Researcher: The target is an HTH luxR-type domain-containing protein from Bacillales, possibly just one domain of it. The site is largely helical, with an adjoining loop, and the binder is an antibody Fv.

Target sequence: MKSDGKEYGLTKRELEILNLLSQGIRYKTIASKLYLSNGTVRNYASTLYDKLEVKNQEEAVQKARDTGLLS

Starting design: VH: QVQLQESGPGLVAPSQSLSITCTVSGFSRRIRRINWVRQPPGKGLEWLGMIYADGSAYYNSALKSRLSISKDNSKSQVFLKMNSLHTDDTARYYCARLQGGDDNYWGQGTTVTVSS VL: DIVLTQSPASLSASVGETVTITCRASGNVFIKFAWYQQKQGKSPQLLVYYASNLADGVPSRFSGSGSGTQYSLKINSLQPDDFGSYYCQHSSFTVTFGGGTKLEIK

A model of the two together, with the target as the first chain:
């Protein structure tokens, strides 16, 4: 099943971060690439996991693959 | 959108078990994450636990030994069981979606009185 | 488990005043933080989610702020309809509610 993130209420920024996480890119590098603090990236990841109803990054990436959320 | 309705026994004796059913509508597939919350008369809200779509459940650590949450997707129902009731368990019991935005829904709650 | 310390437990204020309710978490909740209003006899209603986002239909005189372990709900220009109970909530993995604040209008 494929999804554009609308079912979960993901923003464009949250989808962007999810894609970077799925590529194995670390929070610090995501922060640098997006001109954000490490704390801000952690907060985005926190809300992303909550919207996906997953417990951690590993589950978020797996759910994204299983549901077709990745670009 | 999502609608939740609790049904429970009303009156239960101490030391017995409580069972409450949450009937859920508005999910297109499996029942997504549902929380249980209670409120004793005149007191605050107390989270009891939650169940994820995959069936994994997590509980308030102070009550964990007495609680069990399960679901049946085919019946659109989530179940709360609490063993070894005390009079302090008298409360209004809610099932709820505790997501942000327009995905925060509470049932009306069902009152359970634990009394001899 | 993360403990929430909500203060004050009760508050009296006049229509038109500005009040602030605070909530301190015993650990970082990463803005998975919400505020609820509960009128007597009703289910709780969401006011604020992810620390600072207003829920639909909530008047703009309500605002939430905070990050990490410190969170606040501010109500500007109190109206008679604002009396009731207020609860903070975190959902960083498990869920905890604060002890509540009963807001009474003078």

Modeller: Every structure and binding effect here is predicted, not measured. H: and L: mark the heavy and light chains, unprefixed residues are the target's, and numbering is sequential along each chain. The site comprises E7, Y8, R42, N43, S46, T47, D50 and K51 in helices, plus loop residues E53, V54 and K55. Each candidate is compared with the incumbent, the best design so far.

Researcher: What does H:Y52K, in CDR-H2, do?

Modeller: It brings a large predicted loss. The tyrosine rests against E53 and K55, whereas the lysine candidate has no reliable pose. Removing the ring and putting a positive charge near K55 may both hurt.

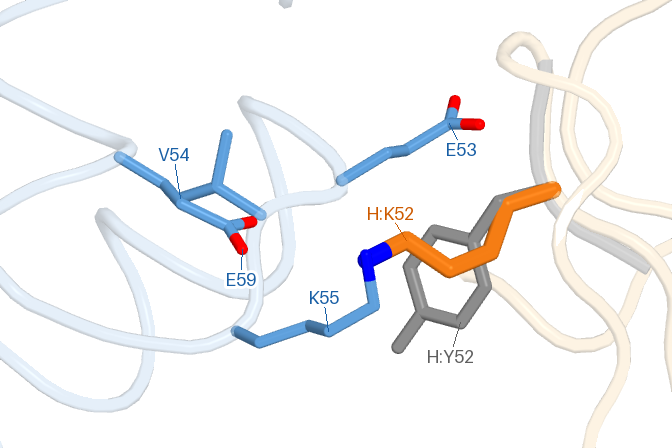
H:Y52K overlaid on the earlier pose near E53, V54 and K55, with the old side chain gray, the new one orange and target residues blue. The close-ups each come from a single predicted structure, whose polar contacts are dashed; the discussion ignores those that don't recur across predictions.

Researcher: And L:Y50R, in CDR-L2?

Modeller: That ranks far worse. The tyrosine lies against T47, D50 and K51 and hydrogen-bonds to D50. Arginine might in principle pair with D50, but no dependable pose emerges, suggesting that charge cannot replace the ring's fit.

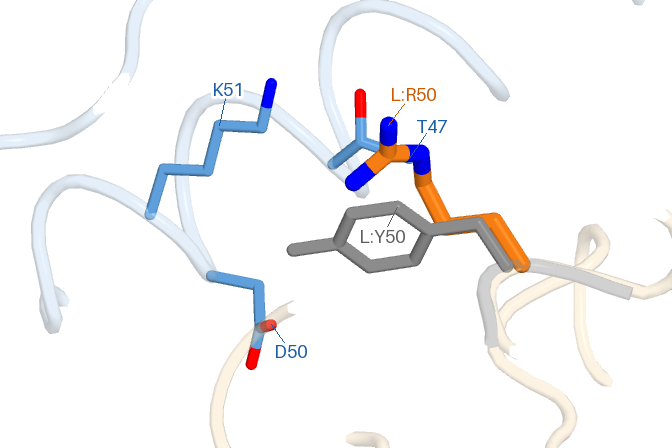
L:Y50R overlaid on the earlier pose beside T47, D50 and K51.

Researcher: How does H:R97L fare in CDR-H3?

Modeller: It is predicted to be very harmful. The arginine forms a salt bridge with E53, which leucine cannot do. The candidate's placement is uncertain, so the importance of that charge pair is an inference.

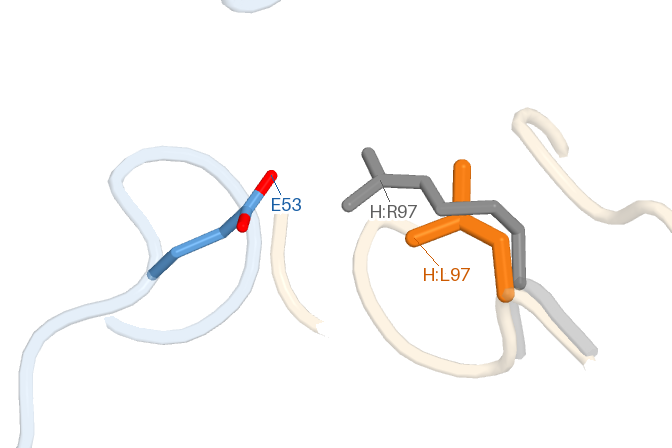
H:R97L overlaid on the earlier pose next to E53.

Researcher: What about H:Y52W?

Modeller: It outperforms in silico and becomes the incumbent. Tryptophan keeps the packing on E53 and K55 and also reaches V54. Its broader ring probably covers the loop better, although H:R33 loses a hydrogen bond to the D50 backbone.

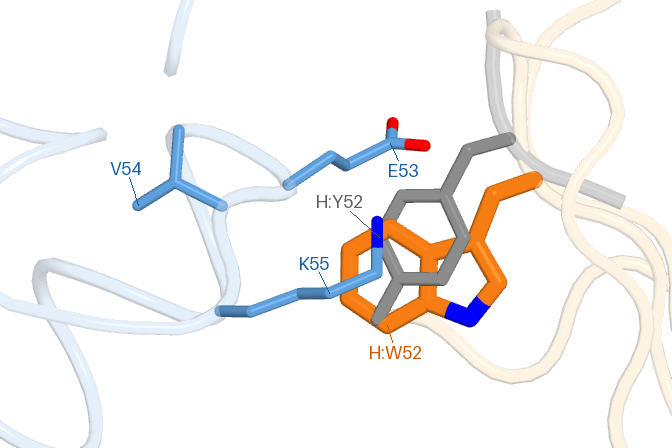
H:Y52W with E53, V54 and K55.

Researcher: In CDR-L1, what comes of L:F30V?

Modeller: A much weaker binder is expected. Phenylalanine packs against R42, and its backbone hydrogen-bonds to S46. Valine loses both contacts and only grazes N43 and S46. A new salt bridge from L:K32 to D50 does not rescue the candidate.

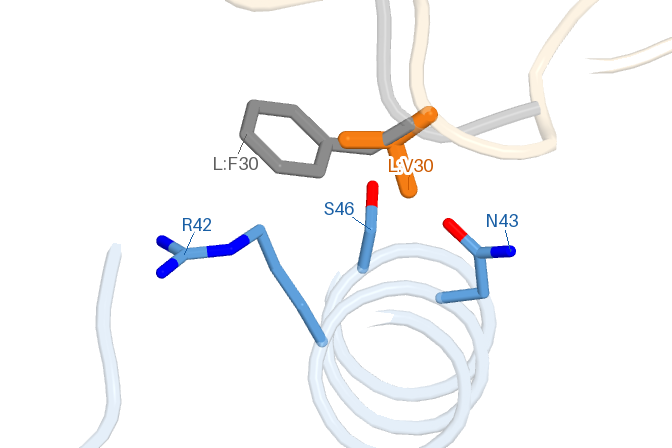
L:F30V with R42, N43 and S46.

Researcher: And L:K32L, in the same loop?

Modeller: This is a predicted gain, and it carries forward alongside H:W52. The incumbent's lysine touches S46 and D50 without forming a salt bridge. Leucine keeps both contacts and adds T47, so nonpolar packing seems to suit this stretch of helix better.

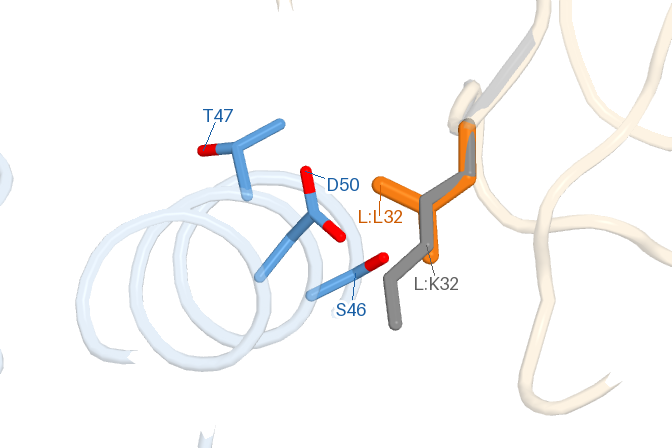
L:K32L with S46, T47 and D50.

Researcher: Where does L:F30A land?

Modeller: It ranks worse. Alanine merely brushes S46, giving up the R42 packing and the backbone hydrogen bond, while L:F93 picks up contact with K55. The contacts do not explain why this setback is milder than valine's.

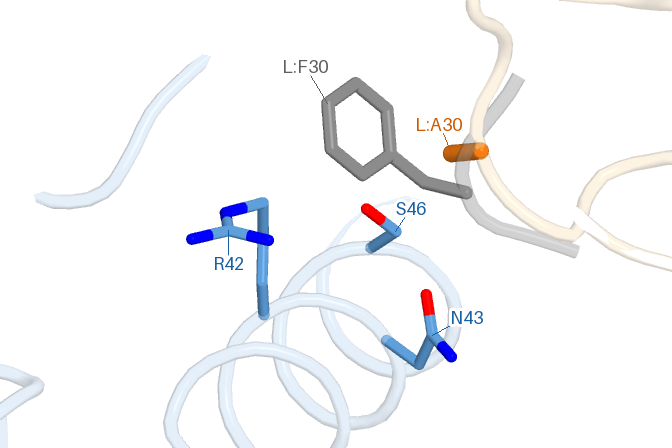
L:F30A with R42, N43 and S46.

Researcher: What happens with L:Y50T?

Modeller: It underperforms badly in silico. Threonine has a hydroxyl too, but is apparently too short to use it here. The D50 and K51 contacts vanish, leaving a faint touch on T47, and H:Q99 stops packing on E53.

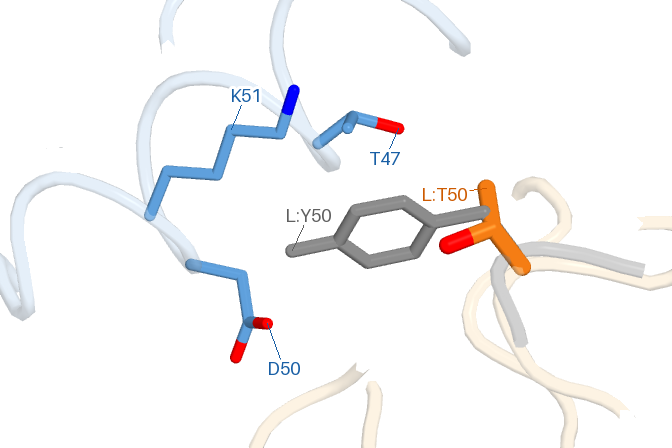
L:Y50T with T47, D50 and K51.

Researcher: How about H:R33Y, in CDR-H1?

Modeller: The predicted loss is large. This arginine makes a salt bridge with D50, packs on E53 and hydrogen-bonds to it through its own backbone. Tyrosine yields no trustworthy pose, plausibly because this acidic patch needs the positive charge.

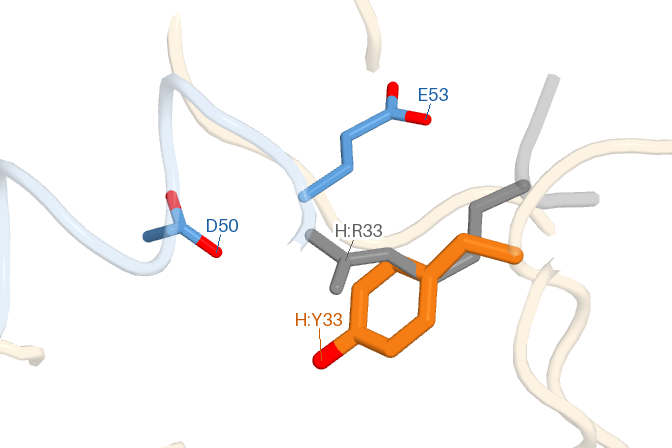
H:R33Y with D50 and E53.

Researcher: Does L:I31L, in CDR-L1, change anything?

Modeller: It is predicted to be harmless but no better, so isoleucine stays. Isoleucine contacts N43 and T47, and leucine only N43. The T47 contact appears dispensable with a similar hydrophobic side chain.

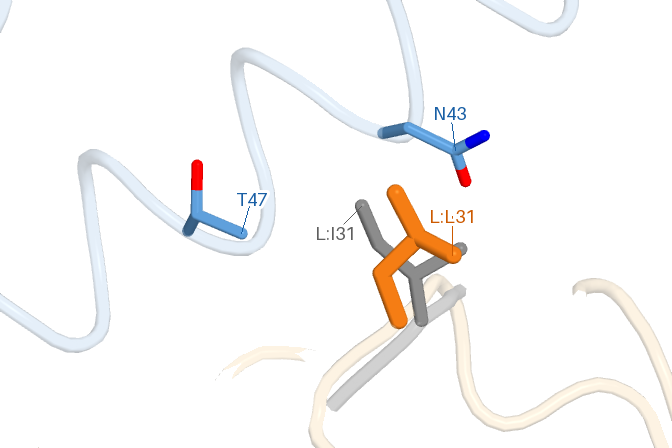
L:I31L with N43 and T47.

Researcher: What is the result for H:W52I?

Modeller: It ranks far below the incumbent. Tryptophan spans E53, V54 and K55, while isoleucine holds no lasting contact. The salt bridges from H:R33 to D50 and H:D54 to K55 also go, though L:F93 meets K55. The position seems to need a broad ring, not just hydrophobicity.

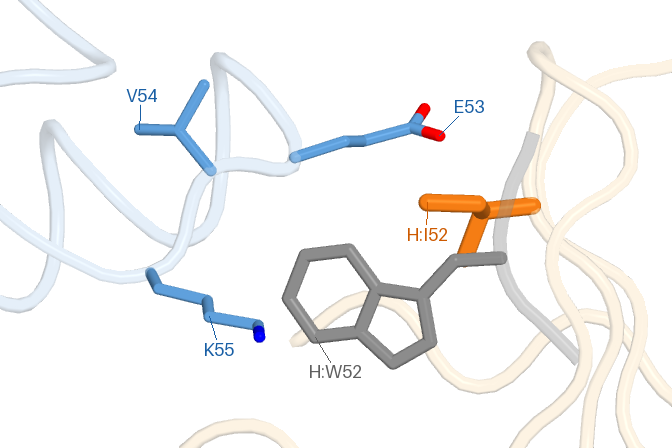
H:W52I with E53, V54 and K55.

Researcher: And L:F30E?

Modeller: That swap is predicted to be very harmful. Glutamate could conceivably pair with R42, but instead packs on and hydrogen-bonds to S46. Neither this nor an added contact between L:F93 and K55 appears to replace the ring on R42.

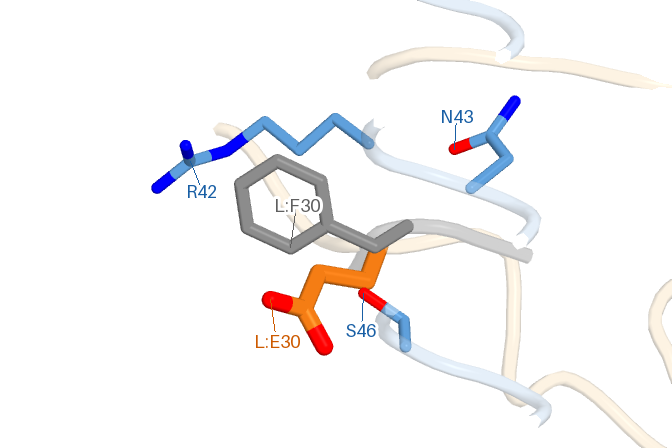
L:F30E with R42, N43 and S46.

Researcher: What does L:I31H give?

Modeller: It is expected to be a weaker binder. Histidine keeps N43 and loses T47, just as leucine does, so the contacts alone do not explain the drop. Its polarity or flat shape may fit less well.

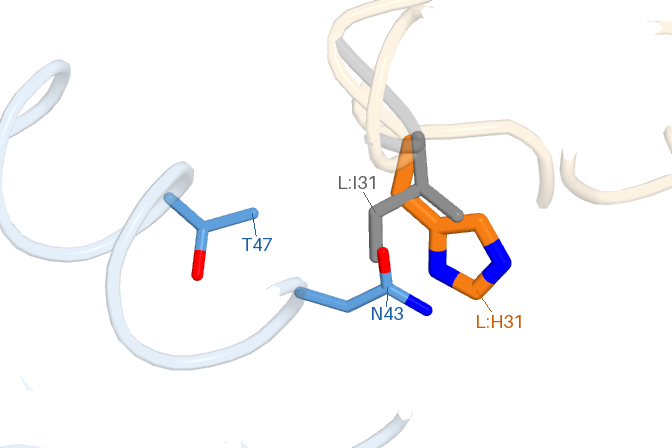
L:I31H with N43 and T47.

Researcher: How does L:F30L compare?

Modeller: It falls far short in silico. Leucine packs on S46, but lacks phenylalanine's R42 contact and backbone hydrogen bond. An aromatic face can lie along an arginine side chain in a way that leucine probably cannot match.

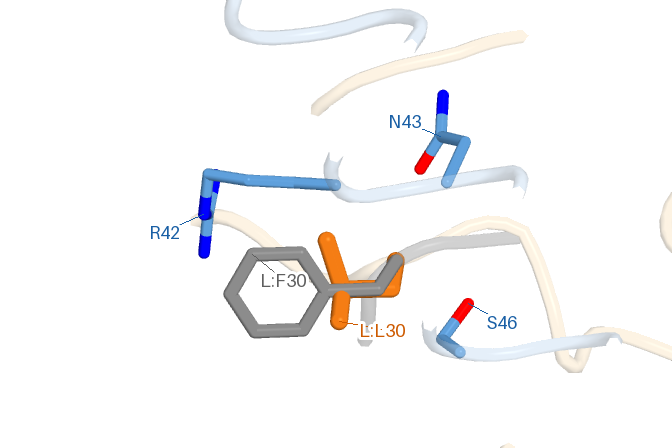
L:F30L with R42, N43 and S46.

Researcher: What about H:R30T, in CDR-H1?

Modeller: It ranks about level, and the incumbent keeps its arginine. Neither residue makes a persistent contact with the target, which fits the lack of effect.

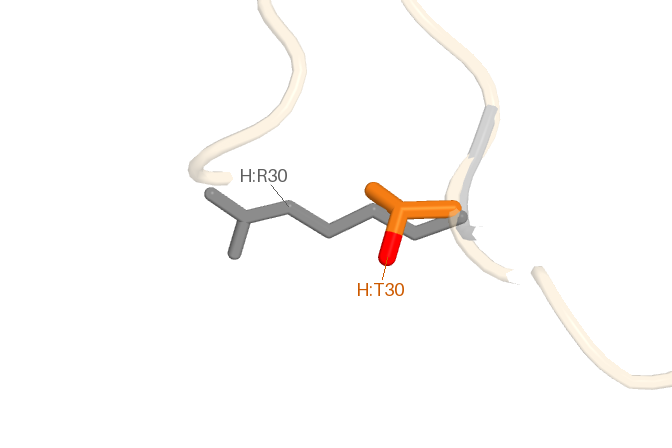
H:R30T, with no target residue near enough to draw.

Researcher: And L:I31E?

Modeller: It produces a large predicted loss. Glutamate packs on N43 and adds a hydrogen bond there, but isoleucine's T47 contact is gone, and L:L32 loses T47 as well. A charge probably sits poorly in this spot and disturbs the neighboring packing.

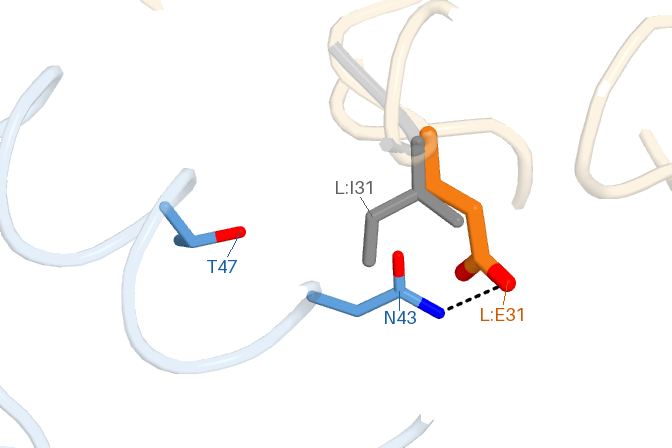
L:I31E with N43 and T47.

Researcher: What comes of H:R32Y, in CDR-H1?

Modeller: It is predicted to be helpful and joins H:W52 and L:L32 in the incumbent. Tyrosine keeps the packing on E53 but gives up arginine's salt bridge. H:R33 now pairs with E53 and regains its hydrogen bond to the D50 backbone, and H:R30 packs on Y8. H:Q99 loses its D50 and E53 contacts, while H:D103 no longer sits unfavorably close to the like-charged E53. The benefit may come from this wider rearrangement.

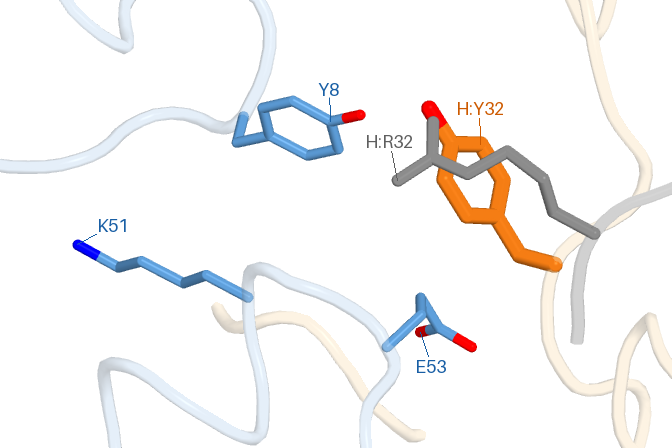
H:R32Y with Y8, K51 and E53.

Researcher: How does L:F30I do?

Modeller: It ranks much worse. Like valine, isoleucine only skims N43 and S46, losing the R42 packing and backbone hydrogen bond. L:I31 also loses T47, while L:F93 gains K55. Again, the aromatic ring seems to be what is missing.

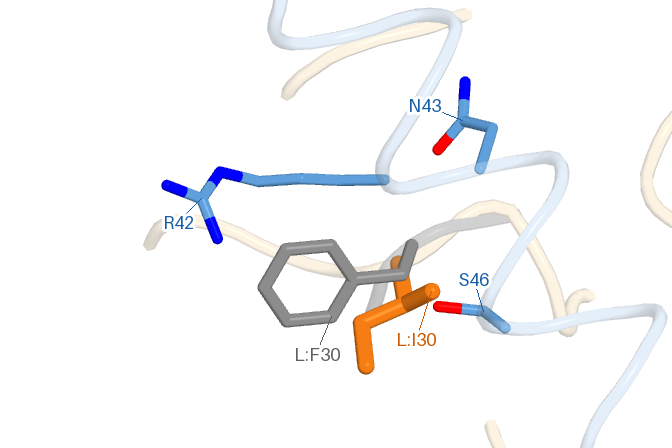
L:F30I with R42, N43 and S46.

Researcher: Which design comes out best overall?

Modeller: The one carrying H:Y52W, L:K32L and H:R32Y. It ranks far better than the start, and its predicted interface is confident.

Final design: VH: QVQLQESGPGLVAPSQSLSITCTVSGFSRRIYRINWVRQPPGKGLEWLGMIWADGSAYYNSALKSRLSISKDNSKSQVFLKMNSLHTDDTARYYCARLQGGDDNYWGQGTTVTVSS VL: DIVLTQSPASLSASVGETVTITCRASGNVFILFAWYQQKQGKSPQLLVYYASNLADGVPSRFSGSGSGTQYSLKINSLQPDDFGSYYCQHSSFTVTFGGGTKLEIK

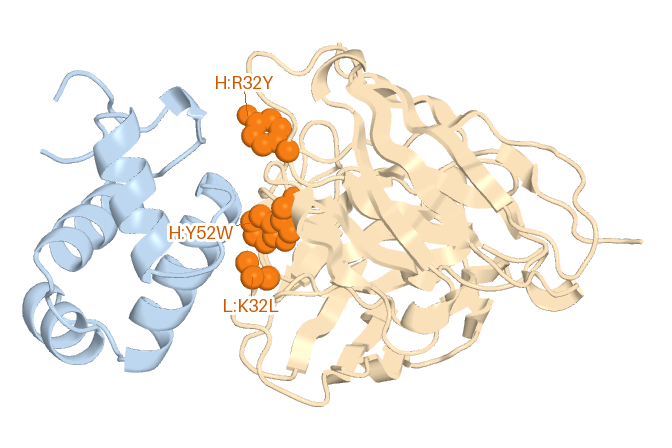
The whole final complex, with the target pale blue, the binder pale orange and the side chains that differ from the start as orange spheres.

Researcher: So what does this target want from a binder?

Modeller: The predictions favor arginines at H:33 and H:97 facing the acidic patch, with the first pairing with D50 and E53 and the second with E53. More positive charge is not automatically better, since tyrosine at H:32 and leucine at L:32 outrank the charged originals.

Aromatic rings carry much of the rest: tryptophan at H:52 across E53, V54 and K55, tyrosine at L:50 against T47, D50 and K51, and phenylalanine at L:30 on R42. L:31 prefers isoleucine or leucine beside N43. H:D54 and H:Y58 also engage K55 in the model, though neither is tested by a swap.

The predictions argue against replacing the rings at H:52, L:50 and L:30 with aliphatic, small polar or charged side chains. They also disfavor neutralizing H:R33 or H:R97, and placing histidine or glutamate at L:31.